# Fitting a nanobody to a sigma factor's helices

How does a binder grip a surface where oily side chains lie among polar groups and exposed backbone? It has to cover the hydrophobic parts closely without stranding polar atoms away from water. That is the problem posed by this sequence from a sigma-70 family RNA polymerase sigma factor of Chitinophaga sancti. The binder is a 120-residue nanobody, and numbering runs sequentially along each chain.

Target: MQEYEDALPPPLEASEQSKFISRAISELPPSEAIAITLYYMNENSVREISKITGLSMANVKIQLYRARKKLETKLAGLL

Starting nanobody: QVQLQESGGGLVQAGGSLRLSCAASGSISRFLTVGWYRQAPGKEREQVAGITIFGGIKYADSVKGRFTISRDNDTVYLQMNSLKPEDTAVYYCAAVIREGSDIRDASTYWGQGTQVTVSS

The predicted pose of the binder on its target:
């Protein structure tokens, strides 16, 4: 016998959202994908990313900016 | 493990403003998306606004120009201006939150809701 569901509709489907986000990141140019992953997923500072990638700190900031702008557009359908 | 807590609801006259907050408690894994939803008695829940970790924002047409979603560290806000009686509802925040470094290891969390009542 199924229990009646009453309070809230089902939550946002985490597995679908995470797949969509992961796919959007994989579609970025490599330096942008690496920078965004290190910054948001591994929580590295810009300085740490600079050391890991060999890019200047200024360049890392540019890669993150470009990645964010592209992801804003790519992820509009997620919301 | 993660709990979302809404605050800032209440009673306000039409034309007034309220600011809702949604904060996460417990161990921090960064959220991927946060949405504000509302449900009035006898109606279906609807998305009001949403924001992604990367800054993408979407609003329902019924609130564009009046509501603003924003983020400050681990807190997400909904500034509600020019409120109308039709905005009366329970407002919920919901978030998809990453549990660790793997983006695919995420879960959805809902707050308990906060009542917003707009009197005419």

Every structure and binding outcome here comes from computation, and none is measured. Each mutant is compared with the parent sequence, the best design up to that point.

## S101M

Does S101M improve predicted binding?

Result: No, it is about the same.

Ser101, in the binder's CDR3, only grazes target Met41 and Asn42. The longer methionine rests against Asn42, and binder Phe54 picks up target Met41, but these contacts bring no clear benefit. The parent sequence stays.

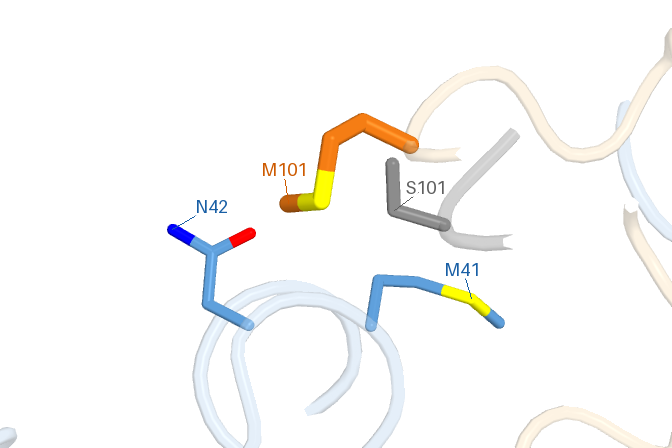
S101M beside target Met41 and Asn42, with the old side chain gray, the new one orange and target residues blue. In every panel, a dashed line is a polar contact in that particular model; the text follows the consensus of the predictions, so the two can differ.

## F54I/G56K

Does F54I/G56K damage predicted binding?

Result: It does, severely.

In CDR2, binder Phe54 nestles among target Ile21, Ile25, Ile36, Tyr40, Leu71 and Leu75, while Gly56 skims target Glu72 and Leu79. The mutant has no reliable pose. Isoleucine may underfill the hydrophobic patch, or lysine may crowd its edge, and the pair is discarded.

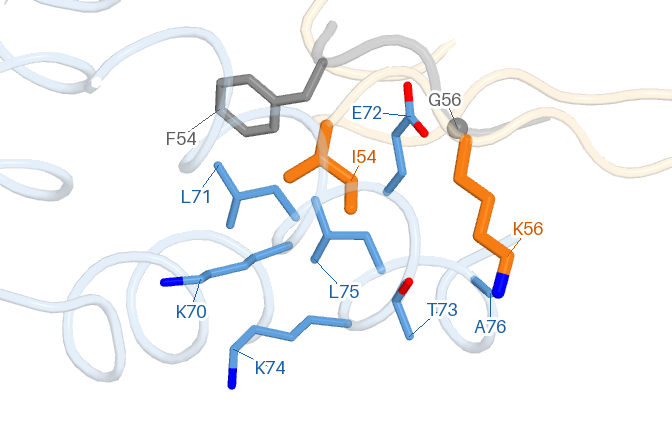
F54I/G56K laid onto the parent's pose, near target Leu71, Glu72 and Leu75.

## T108Y

How does predicted affinity change with T108Y?

Result: It falls.

Thr108, in the binder's CDR3, hydrogen bonds to the backbone of target Leu12 and Ala14 and leans on Leu12. Tyrosine holds its hydroxyl much farther out, probably too far for those bonds. No dependable pose emerges, so threonine stays.

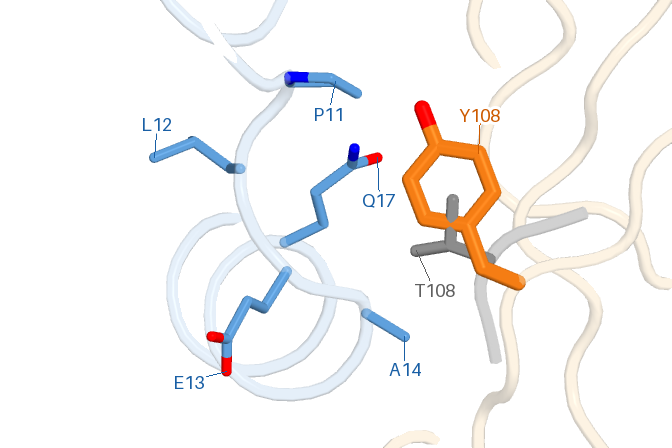
T108Y beside target Leu12, Glu13 and Ala14.

## I51L/F54K

Any predicted binding penalty from I51L/F54K?

Result: Yes, a heavy one.

Ile51, in the binder's CDR2, hardly reaches target Leu79, whereas Phe54 is surrounded by nonpolar groups. Burying lysine's charge there is the likelier reason the mutant cannot be placed with confidence, though I51L could contribute. Neither is kept.

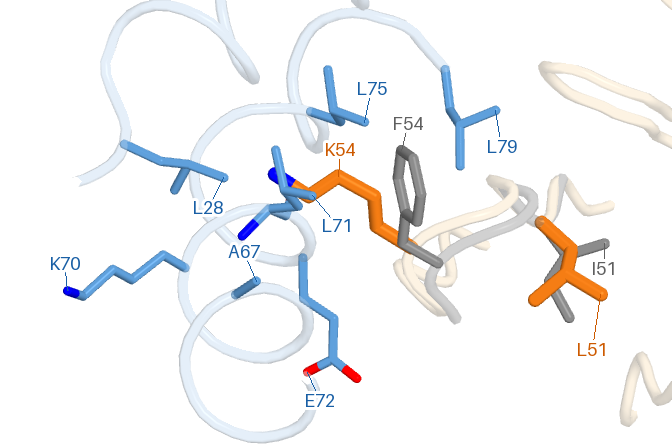
I51L/F54K laid onto the parent's pose, near target Leu71, Leu75 and Leu79.

## L32H/F54L

Does L32H/F54L raise, lower or preserve predicted binding?

Result: It lowers it.

Leu32, in the binder's CDR1, lies against target Ser18 and Ile21. Histidine is more polar, and leucine at 54 lacks phenylalanine's broad ring. Either change could loosen the hydrophobic fit and leave the pose uncertain, as it is here. Both are dropped.

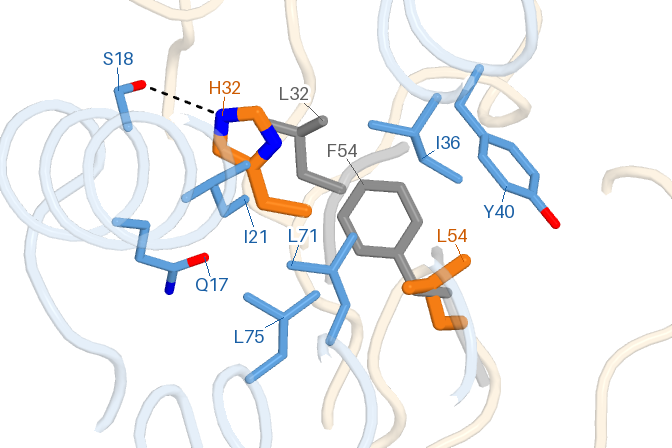
L32H/F54L among target Ser18, Ile21, Tyr40 and Leu75.

## L32S

Is L32S an improvement in predicted binding?

Result: No, it is a large regression.

With binder Phe54 intact, this mutant isolates position 32, and it has no trustworthy pose. Small, polar serine presumably cannot cover target Ile21 as leucine does. Leu32 remains.

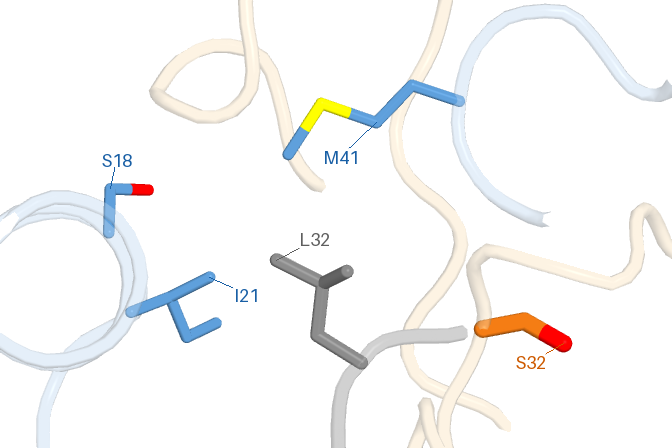
L32S near target Ser18, Ile21 and Met41.

## A94R/S101T

Does A94R/S101T harm predicted binding?

Result: It doesn't; predicted binding improves.

Ala94, at the base of the binder's CDR3, has no steady target contact. Arginine reaches a target loop, lying against Pro11 and hydrogen bonding to the Leu12 backbone. Meanwhile, binder Val96 loses its contact with Leu12, and Thr108 its hydrogen bond to that residue.

Binder Thr101, like serine, only brushes target Met41 and Asn42. Arginine's long stem and hydrogen bond donors suit the loop, but the substitutions arrive together and neither can claim the gain. This becomes the parent sequence.

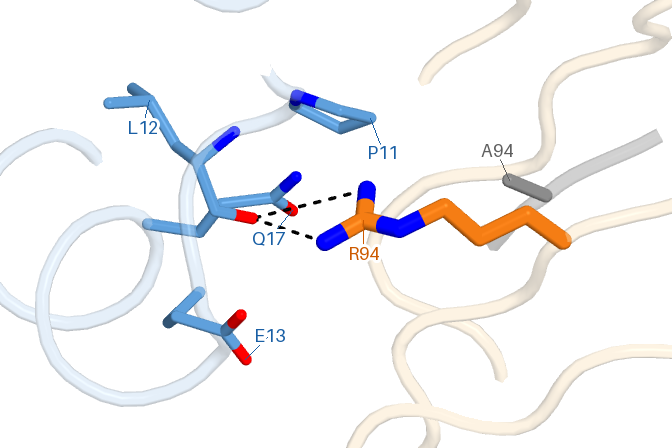
A94R beside target Pro11, Leu12, Glu13 and Gln17.

## G50S

What happens to predicted affinity with G50S?

Result: It falls sharply.

Gly50, in the binder's CDR2, makes only glancing contact with target Leu79, yet the serine mutant finds no convincing pose. There may be no room for even a small side chain, though the contacts do not settle this. Glycine stays.

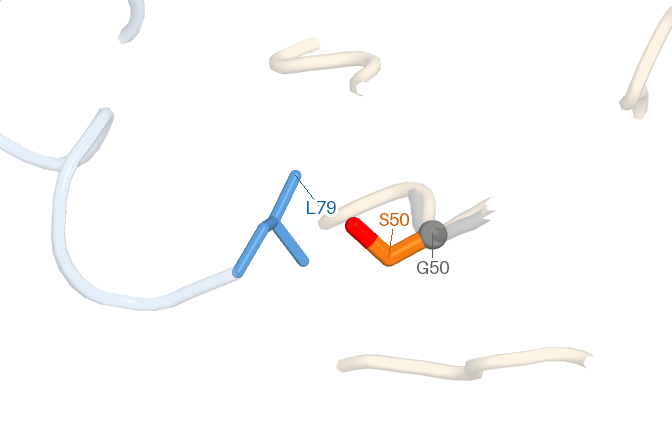
G50S laid onto the parent's pose, near target Leu79.

## I53M

Does I53M carry a predicted binding penalty?

Result: None; it brings a gain.

Both residues at this CDR2 position rest on target Tyr40. Elsewhere, binder Thr101 gains contact with target Met41, while Phe54 lets go of target Ile21. Unbranched, flexible methionine may mold to the tyrosine ring more easily than isoleucine. I53M joins the parent sequence.

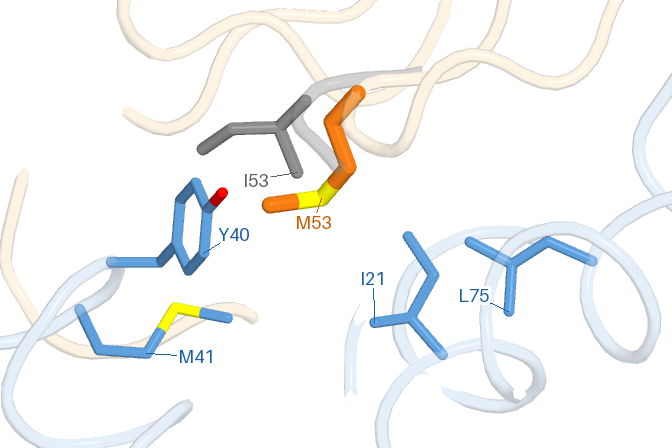
I53M among target Ile21, Tyr40, Met41 and Leu75.

## K58Y

Is predicted binding raised, lowered or preserved by K58Y?

Result: It is lowered substantially.

Lys58, in the binder's CDR2, lies along Leu79, the target's last residue. A flexible, positive side chain plausibly suits that chain end better than a stiff, neutral ring. The tyrosine mutant has no secure pose and is set aside.

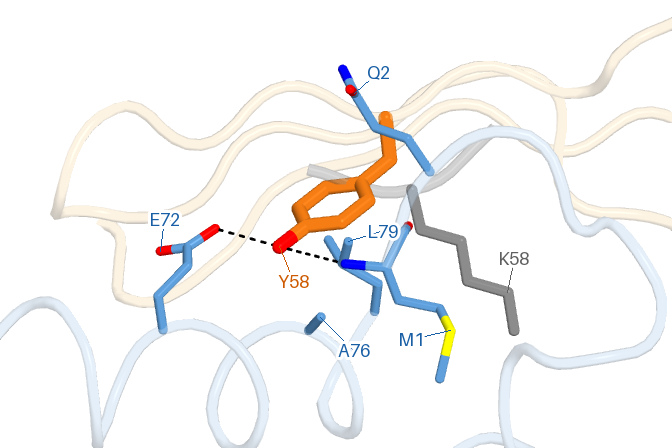
K58Y near target Glu72, Ala76 and Leu79.

## I51D/F54Y

Does I51D/F54Y improve predicted binding?

Result: No, it is far worse.

Binder Phe54 now contacts target Ile36, Tyr40, Leu71 and Leu75, and tyrosine would bring a hydroxyl into that oily setting. Aspartate puts a charge at 51, where isoleucine hardly meets the target but may support the nanobody's fold. Either could account for the unresolved pose. Neither is retained.

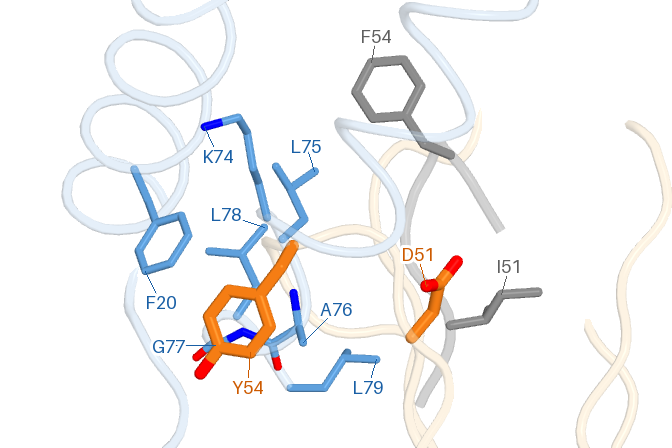
I51D/F54Y laid onto the parent's pose, near target Leu75, Leu78 and Leu79.

## G56L

Does G56L damage predicted binding?

Result: It does; predicted binding suffers.

Where binder Gly56 only skims the surface, leucine presses on target Glu72 and Leu75. Binder Met53, Phe54 and Ile103 also gain contacts, so lost packing is not the explanation. The loop may need glycine's backbone freedom, and Gly56 stays.

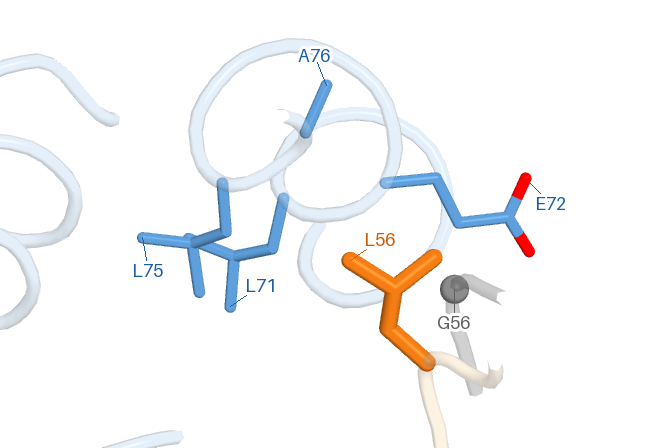
G56L beside target Leu71, Glu72, Leu75 and Ala76.

## L32Y

How does predicted affinity respond to L32Y?

Result: It drops steeply.

Binder Leu32 sits against target Ile21, and with tyrosine the complex cannot be modelled reliably. Since the smaller serine also fares poorly, the position seems to need a particular size as well as nonpolar character. Leucine is kept.

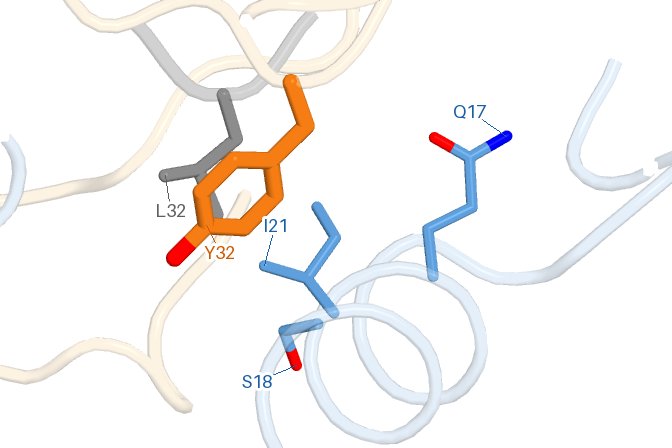
L32Y beside target Gln17, Ser18 and Ile21.

## A106G

Any predicted binding penalty from A106G?

Result: Yes, a large one.

Alanine and glycine alike barely reach target Ala14 and Ser18 from this CDR3 position, but the surroundings shift. Binder Val96 loses target Gln17, Thr101 loses Met41, and Ile103 trades Ser18 for Ser22, while binder Leu32 gains Ser18. Alanine's methyl group may steady the loop, and it stays.

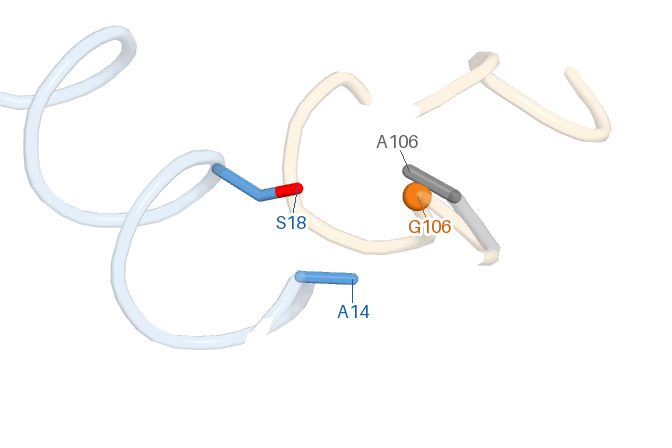
A106G near target Ala14 and Ser18.

## G55D

Does G55D raise, lower or preserve predicted binding?

Result: It raises it.

Like glycine, Asp55 in the binder's CDR2 scarcely meets target Glu72, and their like charges offer no attraction. The one new contact is between binder Met53 and target Ile21. Aspartate often suits tight turns and may help shape this one, but its own contacts do not explain the gain. G55D enters the parent sequence.

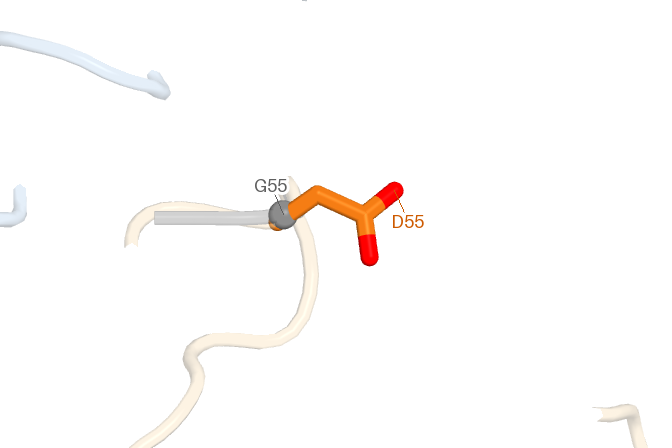
G55D, with no target residue close enough to be drawn.

## G56T/A106T

Is G56T/A106T an improvement in predicted binding?

Result: No, it is a major regression.

Both binder positions go from marginal to direct contact: Thr56 rests on target Glu72, and Thr106 hydrogen bonds to target Ser18. Despite further gains nearby, binder Thr52 loses target Leu75 and Thr101 loses Met41. Branched side chains may distort either loop, and both are rejected.

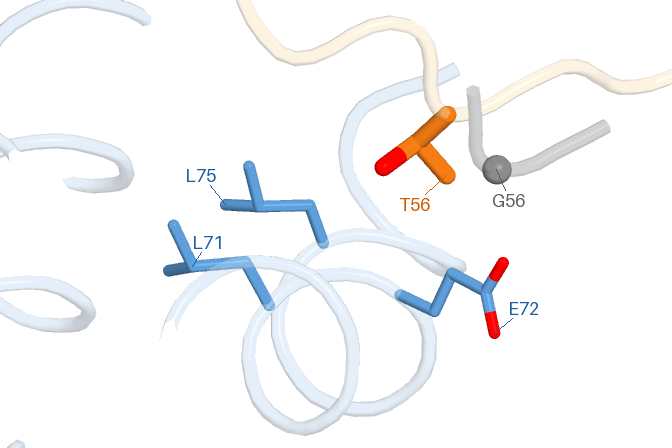
G56T beside target Leu71, Glu72 and Leu75.

## G56P

Does G56P hurt predicted binding?

Result: It does, considerably.

Binder Pro56 meets target Glu72, and the same neighbors gain contacts as with G56L, but binder Thr52 loses target Leu75. Proline restricts the backbone far more than leucine, which fits the inference that this turn needs glycine's freedom. The parent sequence stands.

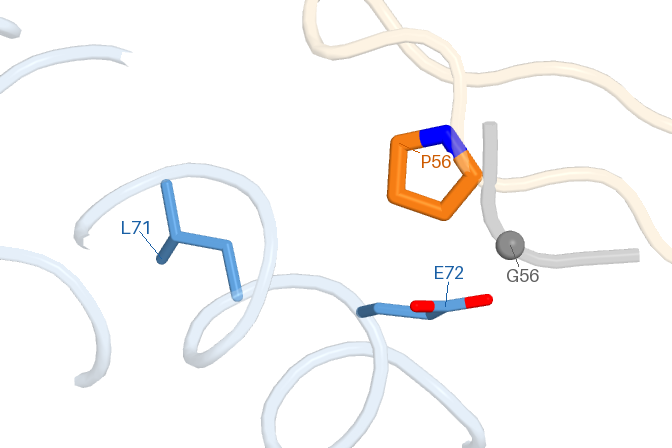
G56P beside target Leu71 and Glu72.

## L32G

What does L32G do to predicted affinity?

Result: It falls a long way.

Glycine removes the binder side chain that covers target Ile21, and no credible pose remains. Together with the serine and tyrosine mutants, this suggests a space closely matched to leucine, which stays.

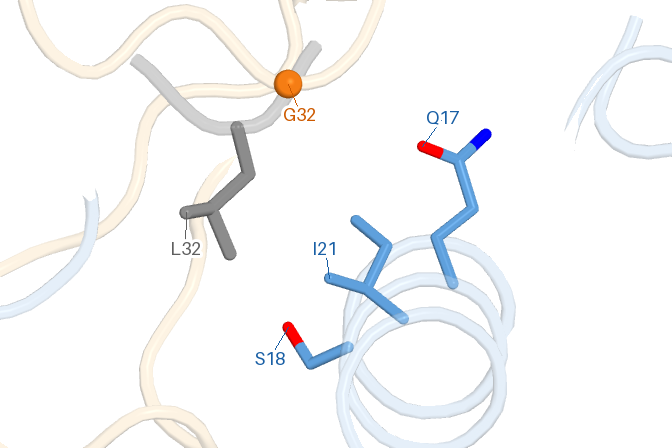
L32G near target Gln17, Ser18 and Ile21.

## D55R/R94L

Is there a predicted binding penalty from D55R/R94L?

Result: Yes, a severe one.

Binder Arg94 lies on target Pro11 and hydrogen bonds to the Leu12 backbone, a bond leucine's side chain cannot make. Arginine at 55 reverses the charge near target Glu72 and may disturb the turn. The pose becomes uncertain, with no way to apportion the loss, and neither substitution is kept.

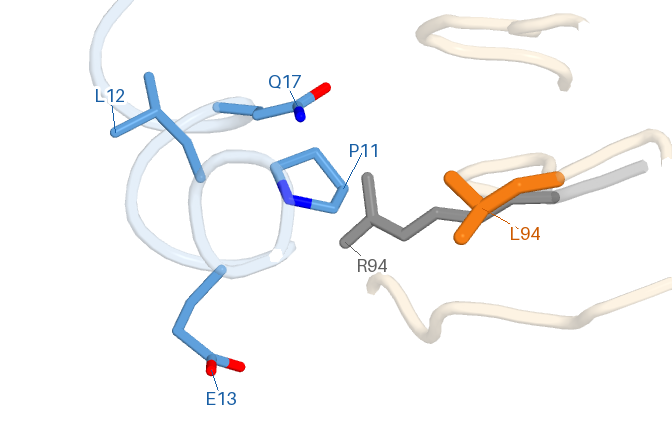
R94L beside target Pro11, Leu12, Glu13 and Gln17.

## What this target wants

The best design carries I53M/G55D/A94R/S101T. It is predicted to bind far better than the starting nanobody, through a confidently modelled interface.

Final nanobody: QVQLQESGGGLVQAGGSLRLSCAASGSISRFLTVGWYRQAPGKEREQVAGITMFDGIKYADSVKGRFTISRDNDTVYLQMNSLKPEDTAVYYCRAVIREGTDIRDASTYWGQGTQVTVSS

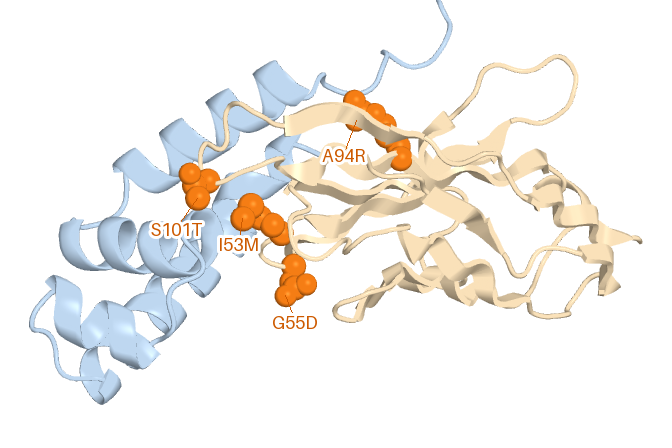
The final complex, with the target pale blue, the binder pale orange and side chains that differ from the start shown as orange spheres.

The predictions favor a closely fitted hydrophobic center. Binder Leu32 covers target Ile21, Met53 spans Ile21 and Tyr40, and Phe54 sits among Ile36, Tyr40, Leu71 and Leu75. Every mutant that replaces Phe54 fares worse, although each also carries a second substitution.

Around that center, they favor side chains that hydrogen bond to exposed target backbone: binder Arg94 to Leu12, and Lys58 to Leu79. Arginine at 94 is supported only in combination with Thr101, and position 108 prefers threonine to tyrosine. Other modelled anchors go untested: binder Arg30 and Arg98 form salt bridges with target Glu43, Thr33 hydrogen bonds to target Gln17, and Ile103 contacts target Ser18, Ile21 and Met41.

Binder positions that hardly meet the target matter too, with the predictions favoring glycine at 50 and 56, aspartate at 55 and alanine at 106. They argue against resizing Leu32, putting an aromatic ring at 58 or 108, and filling position 56 simply to add contacts.